User: How does this nanobody sit on its target, an MGMT family protein?

Target: MAKSPFFARIKADVLSIVANIPEGEVVTFRDIGAHLDVMPRHVAYILKMLDAEERAAFPAGRVVASDAAALDVARLPHGVPRQSGPANAPIARK

Starting nanobody: EVQLVESGGGLVQAGGSLRLSCVASGITIGNTFMAWYRQPPGNERDWVATITPYNTFYADSVKGRFTVSRDNAKNTLYLQMNSLEPEDTATYYCWDAQEKIWGQGTLVTVSS

Modelled complex:
């Protein structure tokens, strides 16, 4: 089943962020969602639905619900632009 | 028709180097995630390395020895394997996340 271009783009961005979480460190679903202007549950859904090959290739287990020591997604070297602002909000989320 | 074709496998002595290629047709590889996997004789297929539009990352067993790269003009994915060990003996496959397809594999044999 083909996925929408918006979903495919958000999935690619989530995976690019996840790929840049160093071993031994974590980030939160909420911070990824804030960076991409999507709900944390959408981030969790994307990571839950990875197939076996994707799960092997991306360290999804480094994304957690909460952790006081979690890294700030904005400070990771993933290269994914922060998505936010009133001008962009309705198109990406609707 | 979408195809991935691996090449460059062969027999090499421990400590040696080998460069694998994966030529893609029917897709453009520069905008997608691609990976190398390997299947040792009699064992399951294991992840080796991933390349994204932004970065690369590797299984712990190959870090510092293997490098994944691609040449978008040639639509080709590469795996440079240095300091090879007998446990690197396997059939190596490339994989494309966009179409979720596999190549046919290329055999690497590392002799002790």
């Amino acid at each position: 089943m083909a996925k929408s271009p918006f979903f495919a783009r958000i999935k690619a961005d989530v995976l690019s962020i996840v790929a840049n979480i160093p071993e031994g460190e974590v980030v939160t679903f909420r911070d990824i969602g804030a960076h991409l202007d999507v709900m944390p549950r959408h981030v969790a859904y994307i990571l839950k639905m990875l197939d076996a090959e994707e799960r092997a290739a991306f360290p999804a287990g480094r994304v957690v619900a909460s952790d006081a020591a979690a890294l700030d997604v904005a400070r990771l070297p993933h290269g994914v632009p922060r998505q936010s602002g009133p001008a962009n909000a309705p198109i990406a989320r609707k | 028709e979408v195809q991935l074709v691996e090449s460059g496998g062969g027999l090499v002595q421990a400590g040696g180097s080998l460069r694998l290629s994966c030529v893609a047709s029917g897709i453009t590889i520069g905008n997608t995630f691609m990976a190398w996997y390997r299947q040792p004789p009699g064992n399951e297929r294991d992840w080796v390395a991933t390349i994204t539009p932004y970065n690369t990352f590797y299984a712990d067993s190959v870090k510092g020895r293997f490098t994944v790269s691609r040449d978008n003009a040639k639509n080709t994915l590469y795996l440079q394997m240095n300091s090879l060990e007998p446990e690197d003996t396997a059939t190596y496959y490339c994989w494309d996340a966009q179409e979720k397809i596999w190549g046919q594999g290329t055999l690497v044999t590392v002799s002790s």

Expert: It lies across a mostly helical surface. Numbering each chain sequentially, binder Phe33 in CDR1 rests on target Ala12, Leu15 and Phe58, while CDR2 reaches target Ser16, Ala19 and Asn20. Binder Tyr37, Trp95 and Trp102 gather around target Glu53, and Lys100 in CDR3 pairs with target Asp51. All structures and effects on binding here are computed, not measured.

User: Would Thr32His + Tyr54Phe + Phe57Gly + Ala97Asn strengthen the binder's grip?

Expert: No, the predicted grip weakens. Binder positions 32 and 97 have no steady contacts to lose, but Tyr54 lies against target Ser16, Gly79 and Val80, and Phe57 covers target Ala19, Ala57 and Phe58. Glycine may leave that patch bare, though the variant cannot be placed reliably.

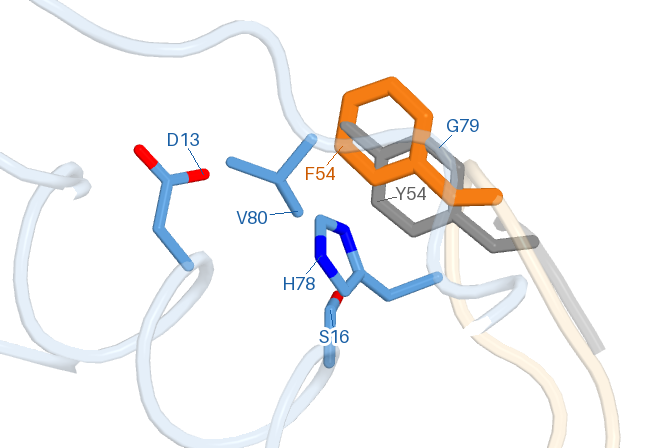
Tyr54Phe near target Ser16, Gly79 and Val80, with the old side chain gray, the new orange and target residues blue. Each close-up shows one of several predicted models, with close polar atoms joined by dashes; the text goes by what most predictions agree on, which may be fewer bonds.

User: Is Asn55Thr deleterious to binding?

Expert: Yes, it is predicted to be deleterious. Binder Asn55 hydrogen-bonds to target Asn20. Shorter threonine may miss that bond without compensation in this version of CDR2, but no dependable pose confirms this.

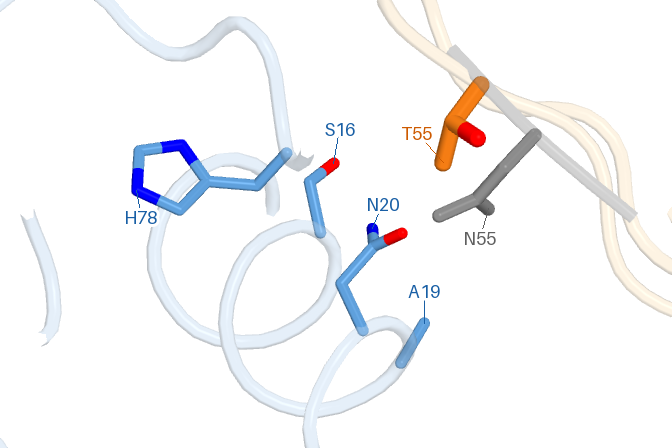
Asn55Thr near target Ala19 and Asn20.

User: Does Phe33Asn + Tyr54Ser + Asn55Thr + Gln98Phe undermine what the incumbent does well?

Expert: No, it builds on it with a large predicted gain and becomes the incumbent. Binder Asn33 gives up target Ala12 and Leu15, keeps Phe58 and hydrogen-bonds to Ser16. Binder Ser54 bonds to target Asn20 and the His78 backbone, Thr55 rests against target Ala19 and Asn20, and Phe98 newly reaches target Ala8. Binder Thr50 also gains a bond to the target Ala57 backbone. Serine taking over the Asn20 bond may explain why threonine is now tolerated, but no substitution can be credited alone.

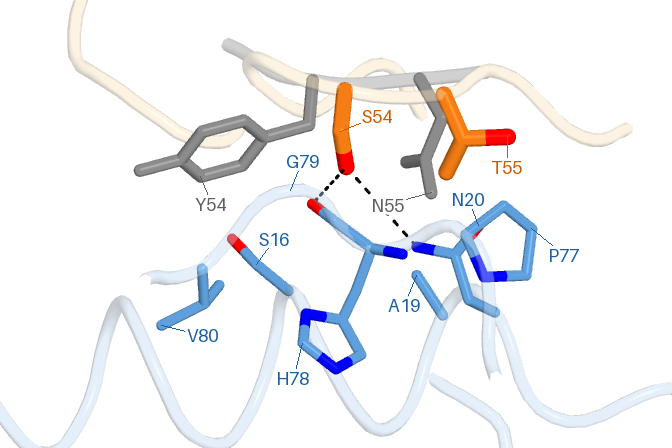
Tyr54Ser + Asn55Thr near target Ala19, Asn20 and His78.

User: Is Thr52Ile + Ser54Ile + Phe57Asp + Phe98Gly an improvement over the incumbent?

Expert: No, it is a big predicted step backward, with no reliable pose. Isoleucine lacks the bonding hydroxyl of binder Ser54, aspartate brings charge toward nonpolar target Ala19, Ala57 and Pro59, and glycine has no side chain to offer target Ala8. Any could contribute.

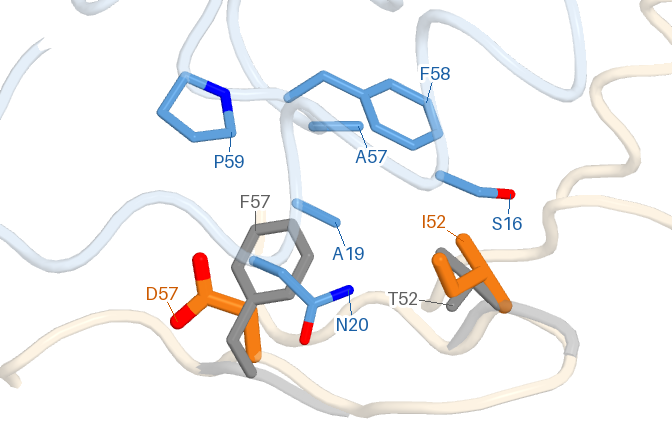
Phe57Asp + Thr52Ile laid onto the earlier pose, near target Ala19, Ala57 and Pro59.

User: What's the verdict on Lys100Asn?

Expert: Unfavourable, with much weaker predicted binding. Binder Lys100 forms salt bridges with target Asp51 and Glu54, despite the like charge of target Lys11 nearby. The variant's placement is uncertain, but short, neutral asparagine cannot supply those bridges, which suggests they matter.

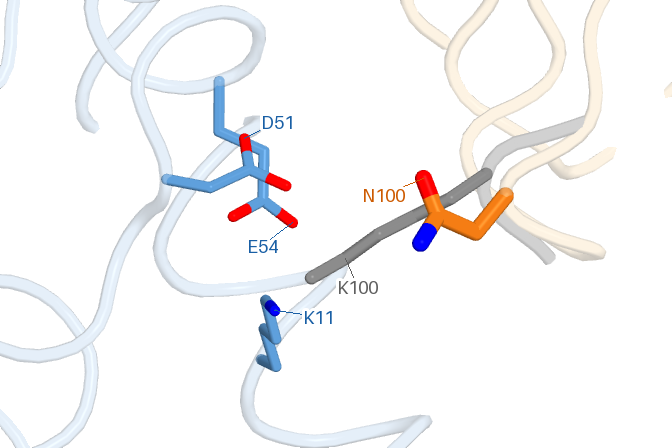
Lys100Asn laid onto the earlier pose, near target Lys11, Asp51 and Glu54.

User: Tell me whether Phe57Trp + Phe98Trp leaves binding better or worse.

Expert: Far worse in the predictions. The binder's Phe57 meets target Ala19, Ala57 and Pro59, and its Phe98 meets target Ala8. Larger rings may not fit these patches, though without a trustworthy pose that remains an inference.

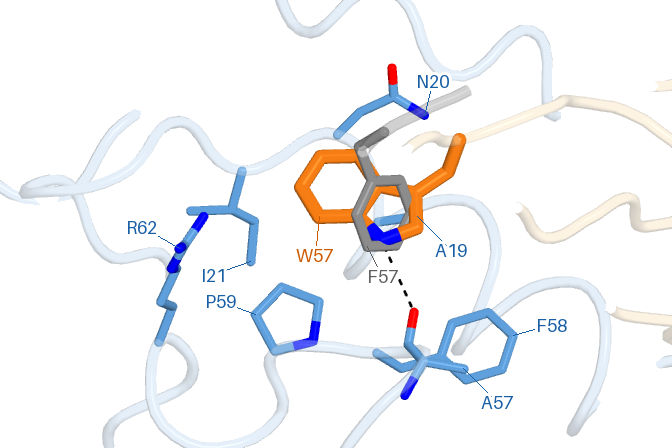
Phe57Trp near target Ala19, Ala57 and Pro59.

User: Would Asn33Phe + Ser54Trp + Thr55Asn + Phe98Glu strengthen the grip?

Expert: No, the modelled grip weakens sharply, and no clear pose emerges. Binder positions 33 and 54 lose the groups that bond to target Ser16, Asn20 and His78, while charged glutamate seems a poor partner for the methyl group of target Ala8.

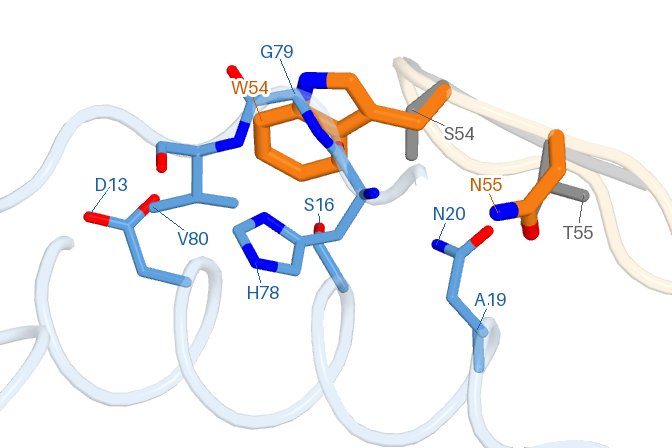
Ser54Trp + Thr55Asn overlaid on the earlier pose, near target Asn20 and His78.

User: Is Thr50Ser + Phe98Arg deleterious?

Expert: Yes, it is predicted to be strongly deleterious. Binder Thr50 bonds to the target Ala57 backbone and leans on Phe58. Serine keeps the hydroxyl but drops a methyl, and arginine brings charge toward target Ala8. Either might cost packing, though the new geometry is unresolved.

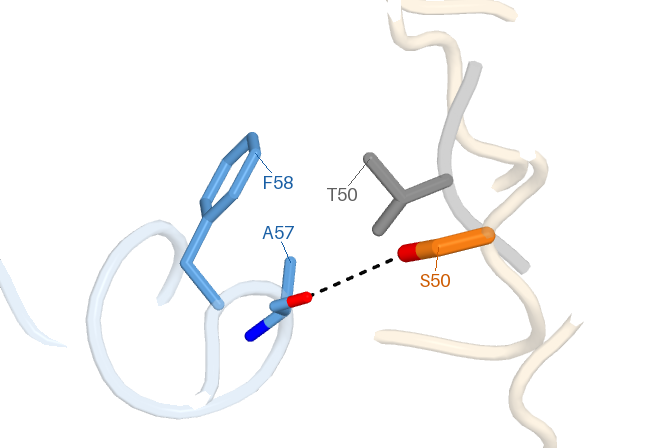
Thr50Ser near target Ala57 and Phe58.

User: Does Asn33Ala + Thr50Asn + Pro53Arg + Ser54Asn undermine the incumbent?

Expert: Yes, it severely undermines predicted binding. Binder positions 33, 50 and 54 all supply hydrogen bonds, and replacing Pro53, which only grazes target Ser16, may loosen CDR2. The variant has no dependable pose, and these effects cannot be separated.

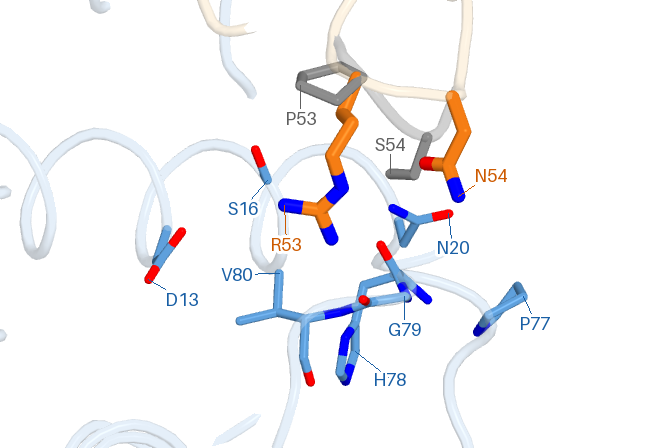
Ser54Asn + Pro53Arg overlaid on the earlier pose, near target Ser16, Asn20 and His78.

User: Is the Thr52Ser + Thr55Val variant an improvement?

Expert: No, it is a computed step backward. Binder position 52 stays marginal, brushing target Ala19 and now Asn20. Binder Val55, with a methyl in place of threonine's hydroxyl, keeps target Asn20 but loses Ala19. These small shifts do not clearly explain the decline.

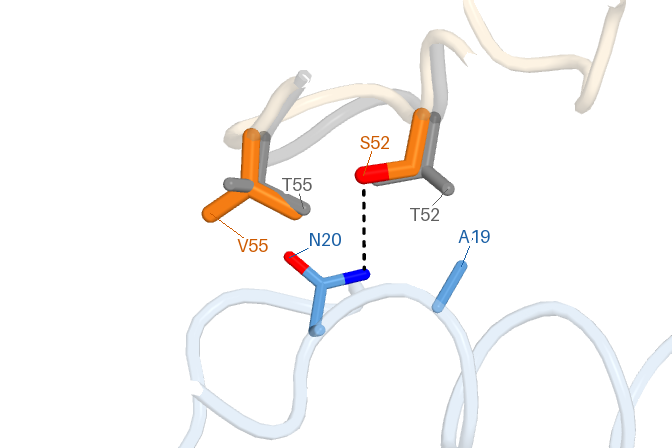
Thr55Val + Thr52Ser near target Ala19 and Asn20, with the old binder laid onto the new pose.

User: What's the verdict on Ala35Tyr + Thr52Arg + Ser54Asn + Lys100Asp?

Expert: Unfavourable, with far weaker binding expected. Aspartate at binder position 100 would face acidic target Asp51 and Glu54, plausibly turning attraction into repulsion. Added bulk at binder positions 35 and 52 might also crowd the interface, but the placement is uncertain.

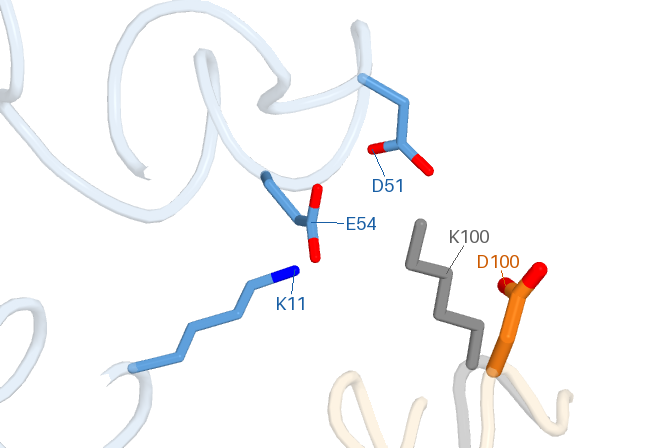
Lys100Asp laid onto the earlier pose, near target Lys11, Asp51 and Glu54.

User: Tell me whether Asn33His + Phe98Tyr leaves binding better or worse.

Expert: Better in the predictions, so both substitutions carry forward. Binder His33 keeps the bond to target Ser16 and contact with Phe58, adding a bond to the Ala12 backbone and packing against Leu15. Binder Tyr98 meets target Ala8 as before. Histidine's polar ring seems to combine packing with hydrogen bonding, though its contribution is not isolated.

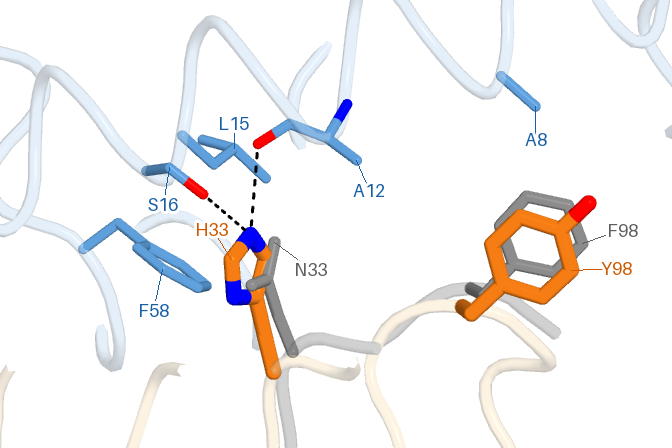
Asn33His + Phe98Tyr near target Ala8, Ala12, Leu15 and Ser16.

User: Would Thr50Arg strengthen the grip?

Expert: No, it greatly weakens the predicted grip, leaving no reliable pose. Compact binder Thr50 fits against target Phe58 and bonds to the Ala57 backbone. Long, charged arginine probably cannot do either in that space.

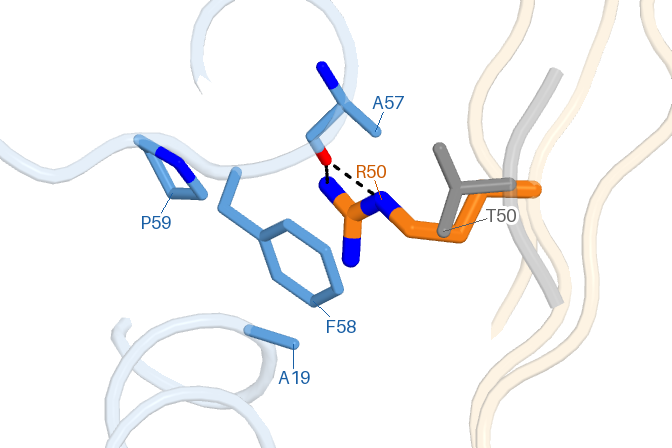
Thr50Arg near target Ala57 and Phe58.

User: Is His33Tyr + Ser54Phe + Thr55Asn + Phe57Gly deleterious?

Expert: Yes, markedly so for computed binding. The new contacts are unknown, but tyrosine may miss histidine's bonds to target Ala12 and Ser16, phenylalanine cannot replace serine's bond to target Asn20, and glycine strips the side chain from binder position 57.

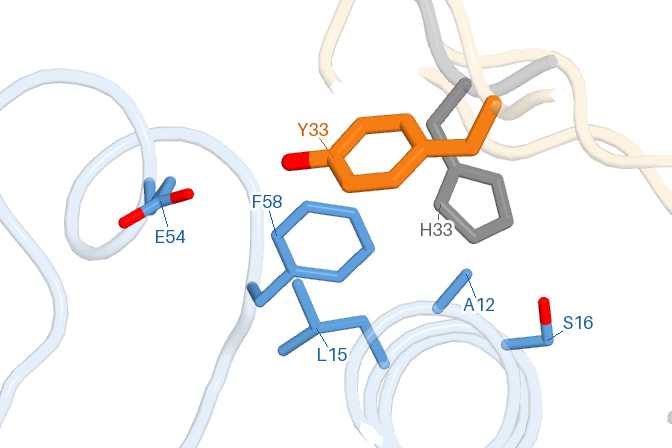
His33Tyr near target Ala12, Leu15 and Ser16.

User: Does His33Gly + Ser54Glu + Phe57Trp + Tyr98Ser undermine the incumbent?

Expert: Yes, predicted binding falls steeply, with no settled pose. The binder loses the rings that meet target Leu15 and Ala8 while gaining bulk in CDR2, a combination that plausibly loosens its hold on that helix.

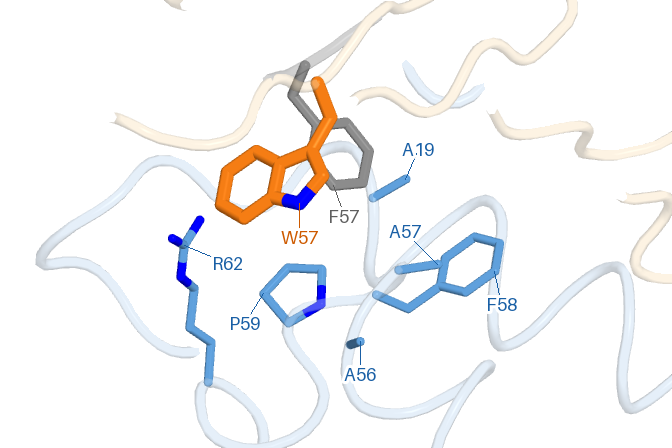
Phe57Trp overlaid on the earlier pose, near target Ala19, Phe58 and Pro59.

User: Is the Phe57Asn variant an improvement?

Expert: Yes, a predicted improvement, and it becomes the incumbent. Binder Phe57 covers target Ala19, Ala57, Phe58 and Pro59; asparagine trades that packing for a hydrogen bond to the Ala19 backbone. Even a nonpolar patch has polar backbone groups, and a well-placed amide apparently serves better here than a ring.

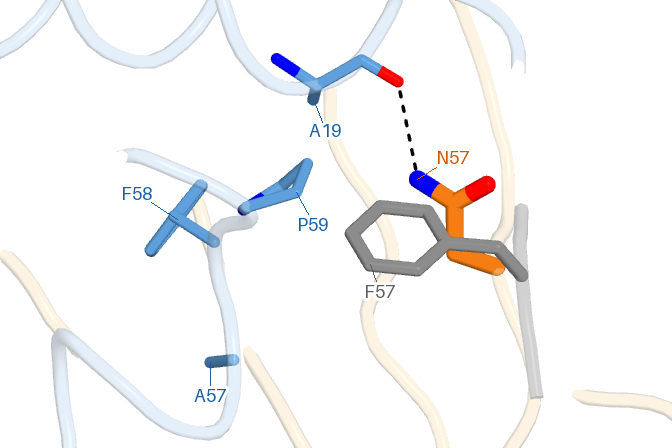
Phe57Asn near target Ala19, Ala57, Phe58 and Pro59.

User: What's the verdict on Thr55Val + Lys100Arg?

Expert: Unfavourable, with much weaker modelled binding. Binder Val55 still touches target Ala19 and Asn20. Binder Arg100 stays near target Lys11 and keeps the Asp51 salt bridge but loses the one to Glu54. Charge geometry may matter, though valine, present in another losing variant, could share the blame.

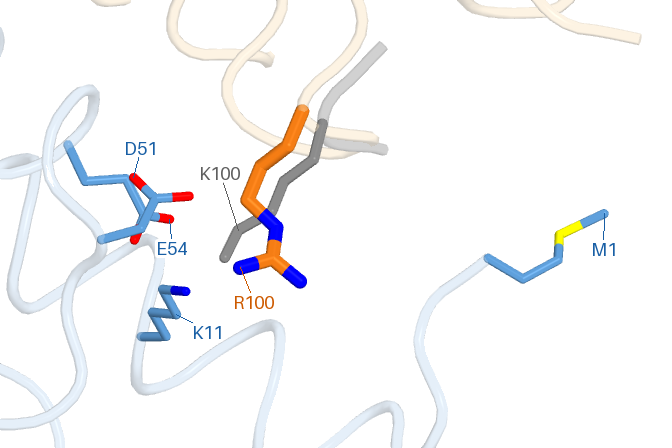
Lys100Arg near target Lys11, Asp51 and Glu54.

User: Tell me whether His33Asp + Thr50Phe + Thr52Tyr + Trp95His leaves binding better or worse.

Expert: Much worse, as predicted, and the variant cannot be placed with confidence. Binder position 33 loses its ring, position 50 loses its hydroxyl, and position 95 offers less surface to target Glu53 and Glu54. The new CDR2 aromatics may also crowd the site.

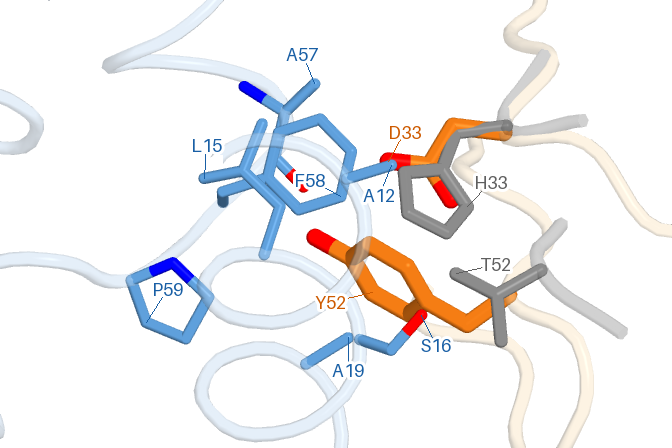
His33Asp + Thr52Tyr laid onto the earlier pose, near target Ser16, Ala19 and Phe58.

User: Which design comes out best, and what does this target want?

Expert: The best carries Phe33His + Tyr54Ser + Asn55Thr + Phe57Asn + Gln98Tyr, with a confidently modelled interface and far better predicted binding than the start.

Its sequence is: EVQLVESGGGLVQAGGSLRLSCVASGITIGNTHMAWYRQPPGNERDWVATITPSTTNYADSVKGRFTVSRDNAKNTLYLQMNSLEPEDTATYYCWDAYEKIWGQGTLVTVSS

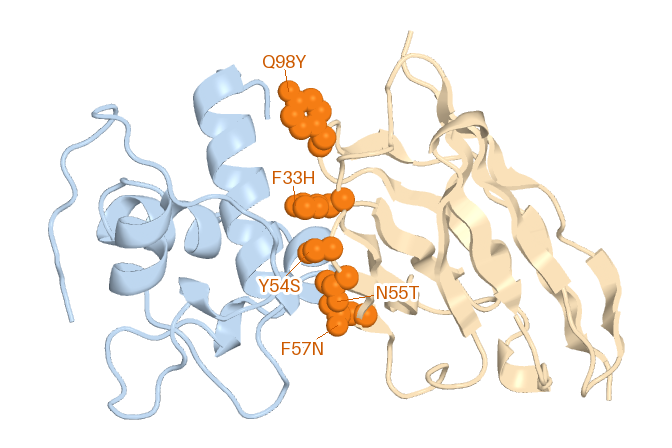
The final complex, target pale blue and binder pale orange, with side chains that differ from the start as orange spheres.

The predictions favor a polar ring at binder position 33, bonding to target Ala12 and Ser16 while resting on Leu15 and Phe58. In CDR2 they favor compact polar side chains: Thr50 for the target Ala57 backbone, Ser54 for target Asn20 and His78, and Asn57 for the target Ala19 backbone. Binder Thr55 fits this arrangement, although it hurts when introduced alone.

They also favor binder Lys100 bridging target Asp51 and Glu54, and tyrosine or phenylalanine at binder position 98 against target Ala8. Binder Tyr37, Trp95 and Trp102 surround target Glu53, and binder Trp47 covers target Ala56 and Ala57, though none of these four is tested alone.

Single substitutions support the choices at binder positions 50, 57 and 100; the other preferences are inferred from combinations. The predictions argue against bulk at 50, 52 or 54, removing the positive charge at 100, and small or charged side chains at 98.